# Changing a minibinder against a Legionellaceae DNA-binding protein

The target was a DNA-binding protein from Legionellaceae, or possibly one domain of it.

Target sequence: MTLKNPSRLHLLNEFESAPHSALFNQQTIAAVLSCSTQLLERNRWAGGGVPYLKIGRKVLYRKSDVLNFLQQQKIYYSTSDEGQLQLVENA

Starting binder: GEREISLEELKEIFREMIKTARNDLNAIRFAKRQARELLGDYMDGDDDDDEDPEKQKFYERARNYLRSLLDQLDEKEKELEAKKRKSQ

All structures and binding outcomes here were predicted by computer, not measured.

## Design 1: Q34->I, Y59->N

Binder Q34, in helix 2, lay against target A22 and L23 and hydrogen-bonded to the L23 backbone. Binder Y59, in helix 3, bonded to the backbone of target G56.

Following these changes, predicted binding was greatly reduced, so the starting binder remained the running best. No reliable bound arrangement emerged. Isoleucine cannot make glutamine's hydrogen bond, and asparagine may have been too short to replace tyrosine's.

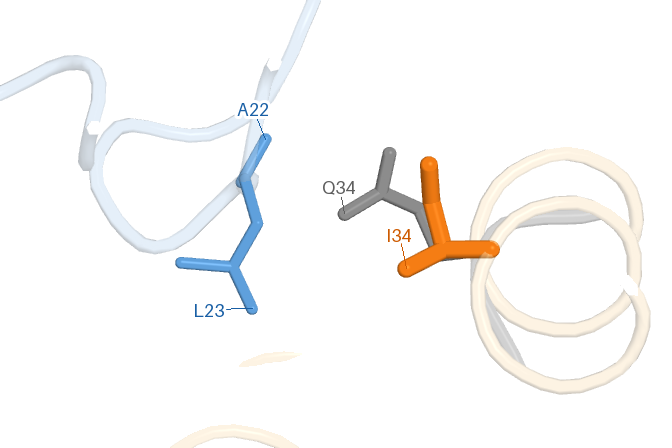
Q34->I on the earlier pose, with the old side chain gray, the new one orange and target A22 and L23 blue. In every panel, a dashed line is a polar contact in that particular model; some don't hold up in repeat predictions, and the text doesn't count them.

## Design 2: E4->Q, I13->L, L38->I

Binder E4, in the N-terminal loop, grazed target K54, I55 and G56. Binder I13, in helix 1, rested on target L23, while L38, in helix 2, brushed target L23, I55 and L60.

Compared with the running best, this binder showed a large loss of predicted affinity. It could not be placed with confidence. Both helix changes preserved hydrophobicity, so side-chain shape may have mattered.

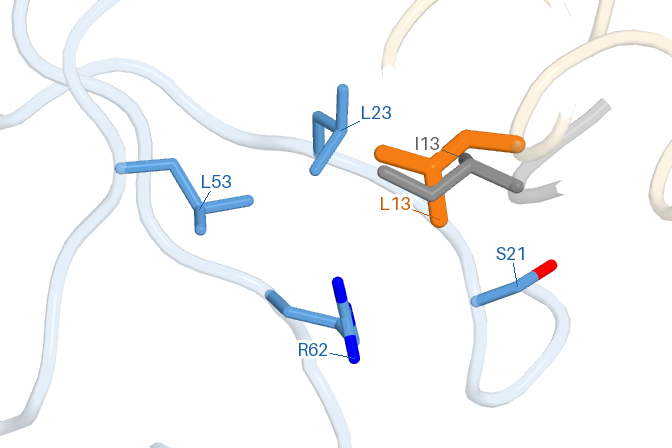
I13->L beside target S21, L23, L53 and R62.

## Design 3: E2->Y, M17->N

Binder E2, in the loop, lay against target Y52 and K54, and M17, in helix 1, against target P19.

The binder was now predicted to bind far less readily. Both positions kept their partners and N17 hydrogen-bonded to target S21, but the binder shifted, losing helix 2 contacts with target P19, K58 and L60. The new bond apparently could not compensate.

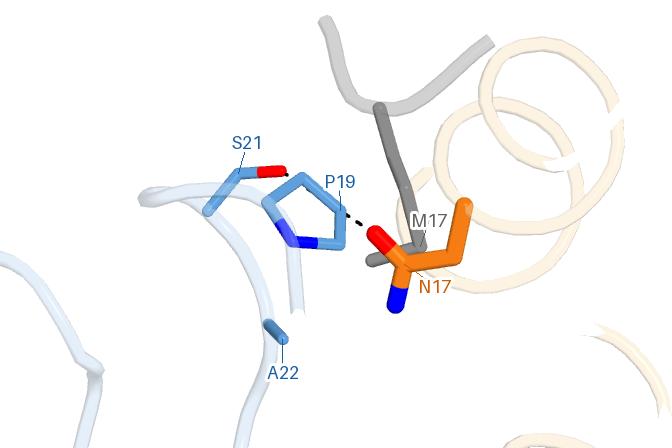
M17->N beside target P19, S21 and A22.

## Design 4: R3->W, F30->L, D48->R

Binder R3 shared a backbone hydrogen bond with target K54 and sat near the similarly charged target R62. Binder F30, in helix 2, covered target A18, P19 and A22, and loop residue D48 formed a salt bridge with target R57.

The variant's predicted affinity decreased sharply, and no dependable pose was found. Reversing the charge facing target R57 and removing the aromatic ring were both plausible causes.

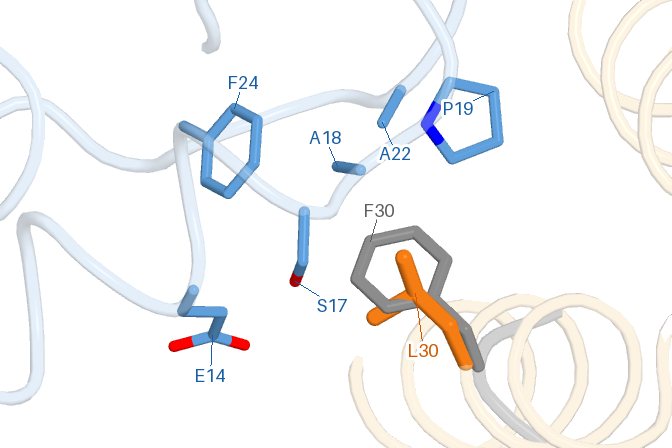
F30->L near target A18, P19 and A22.

## Design 5: R3->D, E9->L, F30->M

Binder R3 bonded to target K54, E9 in helix 1 grazed target R62, and F30 covered the target's A18, P19 and A22 patch.

Predicted affinity went far down. In a shifted pose, D3 had no stable partner, L9 met target L53, and M30 met target E14 and A18. Binder I5 lost its backbone bond to target K54 and its packing on I55, suggesting that the loop had been dislodged.

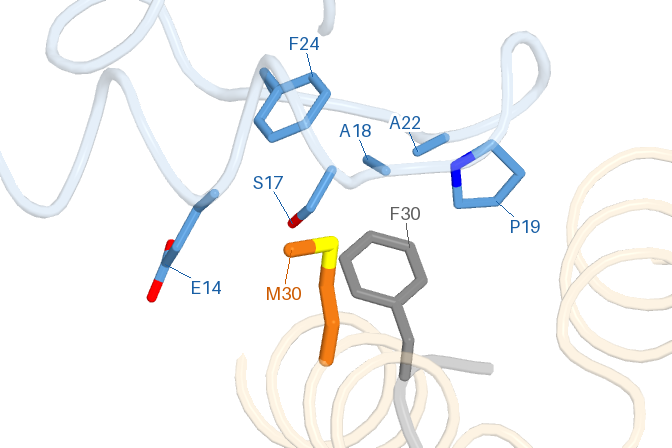
F30->M near target E14, A18, P19 and A22.

## Design 6: R3->L, D49->G

Binder R3 paired with the backbone of target K54, while loop residue D49 only skimmed target G56.

Following these changes, predicted binding was essentially unaltered, and neither was kept. L3 only grazed target K54, but binder G1 and M17 gained backbone bonds to target Y52 and S21, respectively. These, or reduced repulsion from target R62, may have offset the lost pairing.

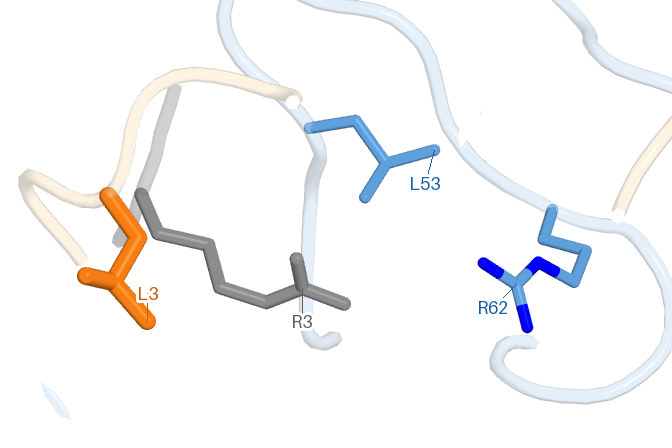
R3->L beside target L53 and R62.

## Design 7: E2->N, E9->Q, M17->V

Binder E2 touched target Y52 and K54, E9 brushed target R62, and M17 rested on target P19.

Against the running best, this binder showed a large loss of computed affinity. N2 retained only target Y52, Q9 had no lasting contact, and V17 moved to target A22. The binder shifted much as in design 3, which also replaced E2 and M17, suggesting that one or both helped set its position.

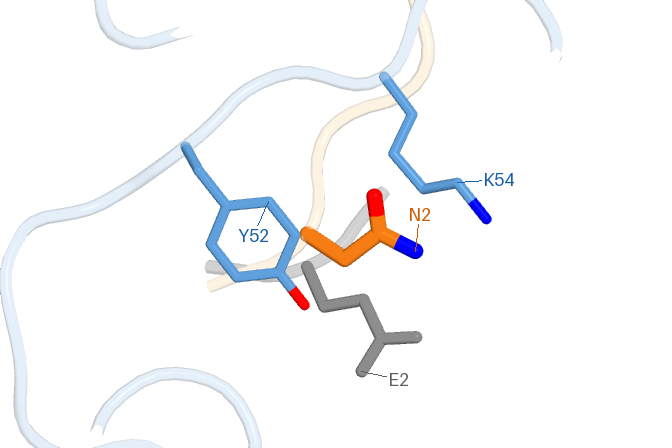
E2->N beside target Y52 and K54.

## Design 8: F30->L, M43->R

Binder F30 covered the patch around target P19, and M43, just after helix 2, lay against target I55.

The binder was now expected to bind far less readily, and its placement was uncertain. Leucine may have covered the patch poorly, while arginine brought charge to a hydrophobic contact.

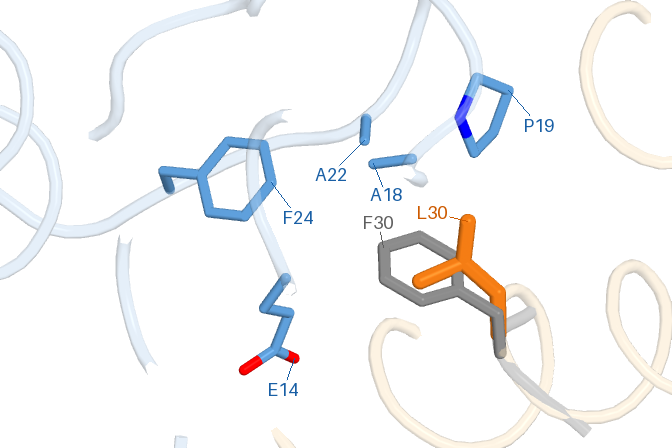
F30->L on the earlier pose, near target A18, P19 and A22.

## Design 9: D46->E, D49->R

Binder loop residue D46 lay against target R57 and bonded to its backbone. Binder D49 grazed target G56.

The variant's predicted affinity decreased. Neither new residue held a stable contact, and helix 2 lost contacts with target K58 and L60. Glutamate's extra length may have spoiled the fit, or target R57 may have repelled the added arginine.

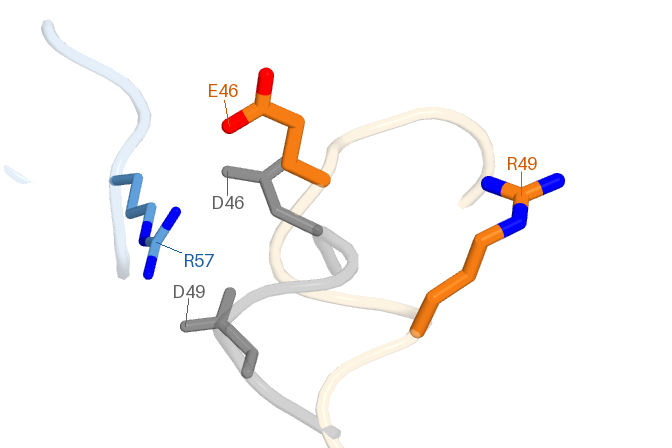
D46->E and D49->R near target R57, with the old binder overlaid on the new pose.

## Design 10: F30->E, Y42->R

Binder F30 sat on the patch around target P19. Further along helix 2, Y42 nestled against target I55, K58 and L60.

Modelled affinity fell steeply, with no trustworthy pose. Charged side chains probably suited these largely nonpolar contacts poorly, since burying a charge strips it of water.

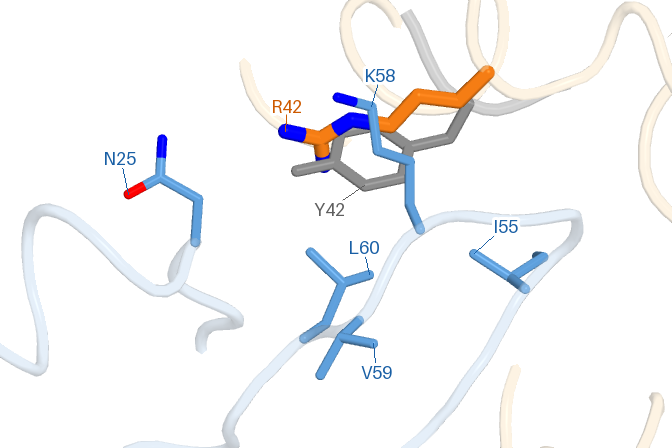
Y42->R near target I55, K58 and L60.

## Design 11: Q34->L, Y42->W, D48->W

Binder Q34 bonded to the target L23 backbone, Y42 spanned target I55, K58 and L60, and D48 paired with target R57.

Following these changes, predicted binding was greatly reduced. L34, W42 and W48 simply lay against target L23, I55 and R57, respectively. Despite new contacts elsewhere, hydrophobic bulk seemed a poor substitute for the original hydrogen bond and salt bridge.

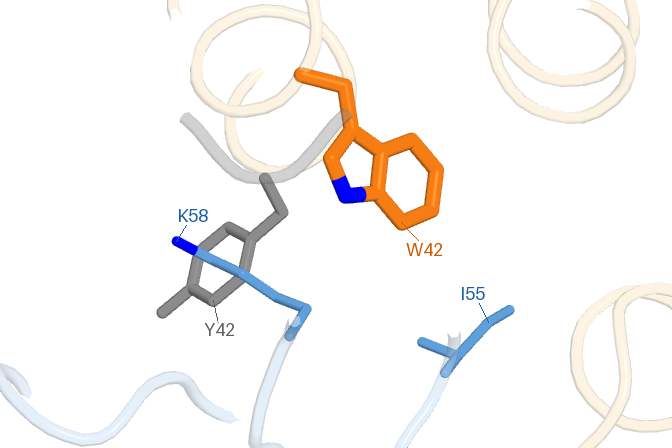
Y42->W near target I55 and K58, with the old binder overlaid on the new pose.

## Design 12: R3->L, F58->L

Binder R3 bonded to target K54, and F58, in helix 3, lightly touched target I55.

Relative to the running best, this binder showed a large loss of predicted affinity. L3 grazed target I55 and G56, L58 had no stable partner, and binder I5 lost its hold on target K54 and I55. Because design 6 tolerated R3->L, suspicion fell on losing F58, which may have supported the binder's fold.

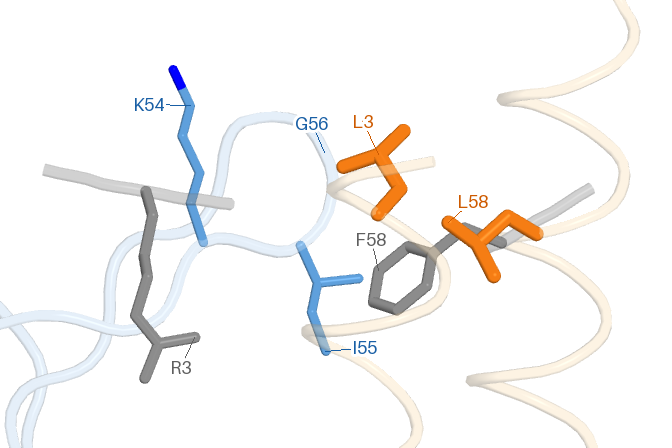
R3->L and F58->L near target K54, I55 and G56, with the old binder overlaid on the new pose.

## Design 13: E4->Q, I5->L, M43->L

Binder E4 skimmed target K54 through G56. Binder I5 bonded to the target K54 backbone and, like M43, leaned on target I55.

The binder was predicted to bind about as before, so the changes were not kept. L5 preserved isoleucine's contacts and Q4 settled against target K54, while L43 only brushed target I55. Binder L38 and Y59 gained packing, so gains and losses may have cancelled.

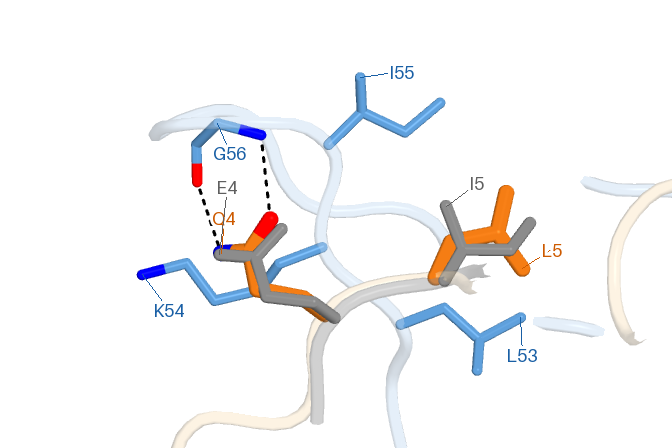
I5->L and E4->Q beside target L53, K54, I55 and G56.

## Design 14: E2->V, F30->S

Binder E2 touched target Y52 and K54, and F30 covered target A18, P19 and A22.

The variant's predicted affinity decreased greatly, and no convincing complex emerged. Small, polar serine probably left the patch uncovered, although losing E2 could also have contributed.

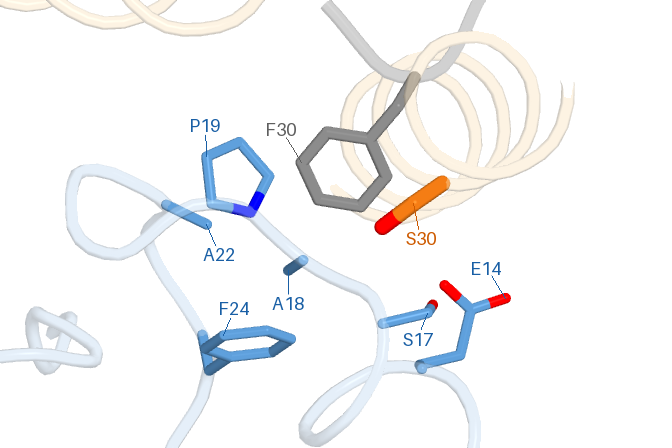
F30->S near target A18, P19 and A22.

## Design 15: Y42->V, Y59->K

Binder Y42 contacted target I55, K58 and L60, and Y59 bonded to the target G56 backbone.

Computed affinity dropped sharply. V42 reached only target I55, K59 found no lasting partner, and binder D41 lost its backbone bond to target K58. Valine was probably too small to span the site, and lysine may have been unwelcome near this positively charged stretch.

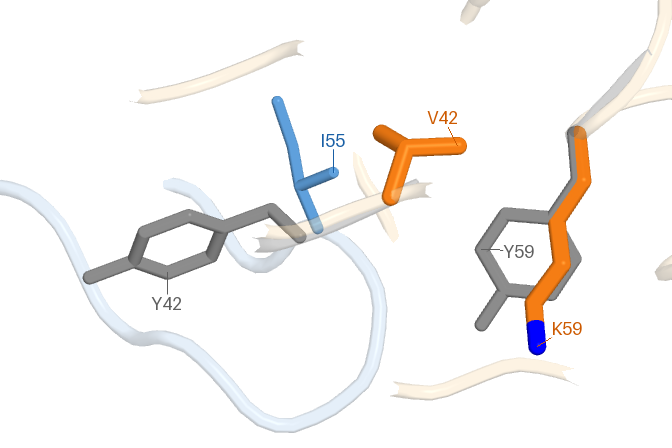
Y42->V and Y59->K near target I55, with the old binder overlaid on the new pose.

## Design 16: R3->E, F30->Y

Binder R3 paired with target K54, close to target R62, and F30 lay on the patch around target P19.

Following these changes, predicted binding was much reduced. Y30 kept phenylalanine's contacts, but E3 merely grazed target K54, and binder D41 lost its bond to target K58. The missing bonds or the added hydroxyl may have hurt, though the contacts did not explain so large a drop.

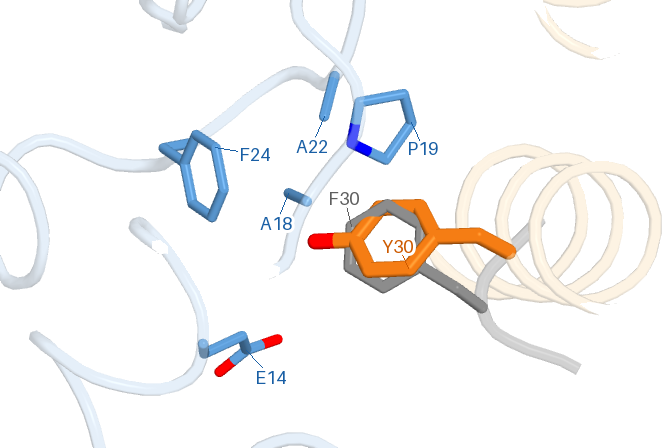
F30->Y near target A18, P19 and A22.

## Design 17: R3->H, I5->L

Binder R3 and I5 both bonded to the target K54 backbone, with R3 near target R62 and I5 against target I55.

Compared with the running best, this binder showed a gain in predicted affinity, and both changes were carried forward. Both backbone bonds survived, H3 rested on target L53, and binder L38 closed onto target L23. Mostly uncharged histidine plausibly eased repulsion while preserving the pairing, but neither change was tested alone.

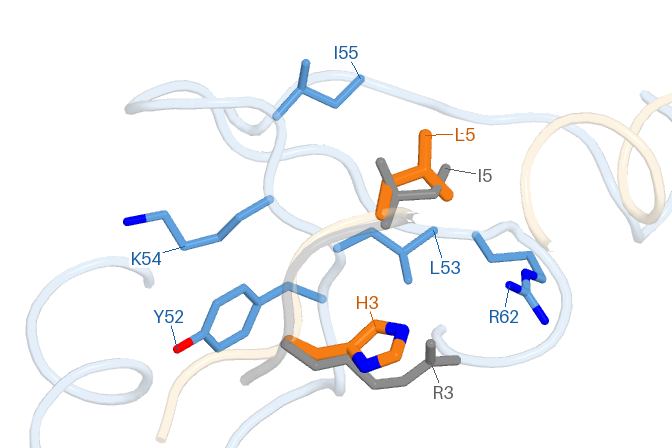
I5->L and R3->H beside target L53, K54, I55 and R62.

## Design 18: G1->D, E4->Q, N26->E

Binder G1, at the N terminus, and N26, in helix 2, had no stable target contacts. Binder E4 brushed target K54 and G56.

The binder was now predicted to bind more readily and became the running best. Q4 lay against target K54 and G56 and bonded to the G56 backbone, D1 grazed target K54, and E26 remained unengaged. The new bond may have helped, but E4->Q had also appeared in designs 2 and 13 without improvement, so context probably mattered.

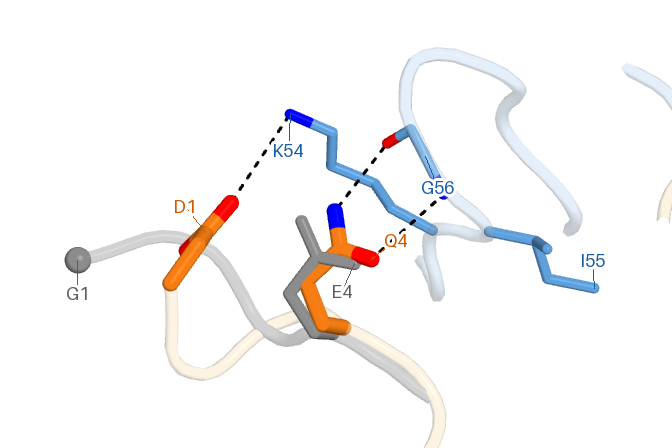
E4->Q and G1->D beside target K54, I55 and G56.

## Design 19: R36->T, Y42->F

In binder helix 2, R36 made no lasting target contact, while Y42 touched target I55, K58 and L60.

The variant's predicted affinity decreased greatly, and it was set aside. T36 stayed unengaged, F42 retained only target I55, and binder D41 lost its backbone bond to target K58. Tyrosine's hydroxyl may have positioned the ring, or threonine may have destabilized the helix.

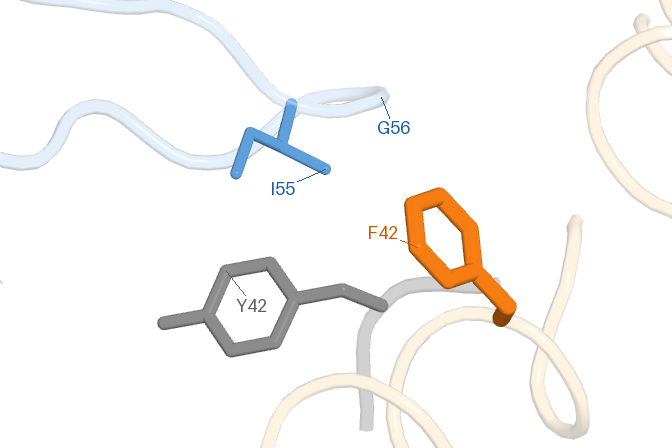
Y42->F near target I55 and G56, with the old binder overlaid on the new pose.

## The final binder

The best overall was design 18, carrying G1->D, R3->H, E4->Q, I5->L and N26->E.

Final sequence: DEHQLSLEELKEIFREMIKTARNDLEAIRFAKRQARELLGDYMDGDDDDDEDPEKQKFYERARNYLRSLLDQLDEKEKELEAKKRKSQ

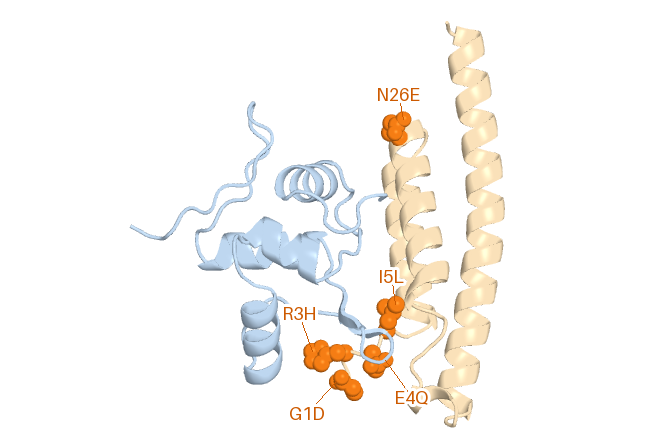
The final complex, with the target pale blue, the binder pale orange and the changed side chains as orange spheres.

## What the predictions favored

The predictions favored a binder loop paired with the target strand at K54, using histidine at binder position 3, glutamine at 4 to reach target G56, and leucine or isoleucine at 5 against target I55.

They also favored retaining the helical contacts. Hydrophobic binder I13, M17 and F30 covered target A18, P19, A22 and L23, where binder Q34 added a hydrogen bond. Binder Y42 spanned target I55, K58 and L60, flanked by D41's backbone bond and hydrophobic M43. The short, acidic binder D46 formed the final salt bridge with target R57.

Every design replacing binder E2, M17, F30, Q34, Y42 or Y59 fared far worse, although always alongside other changes. The predictions thus argued against charging nonpolar contacts, placing positive residues near target R57, and even conservative aromatic substitutions at binder positions 30 and 42.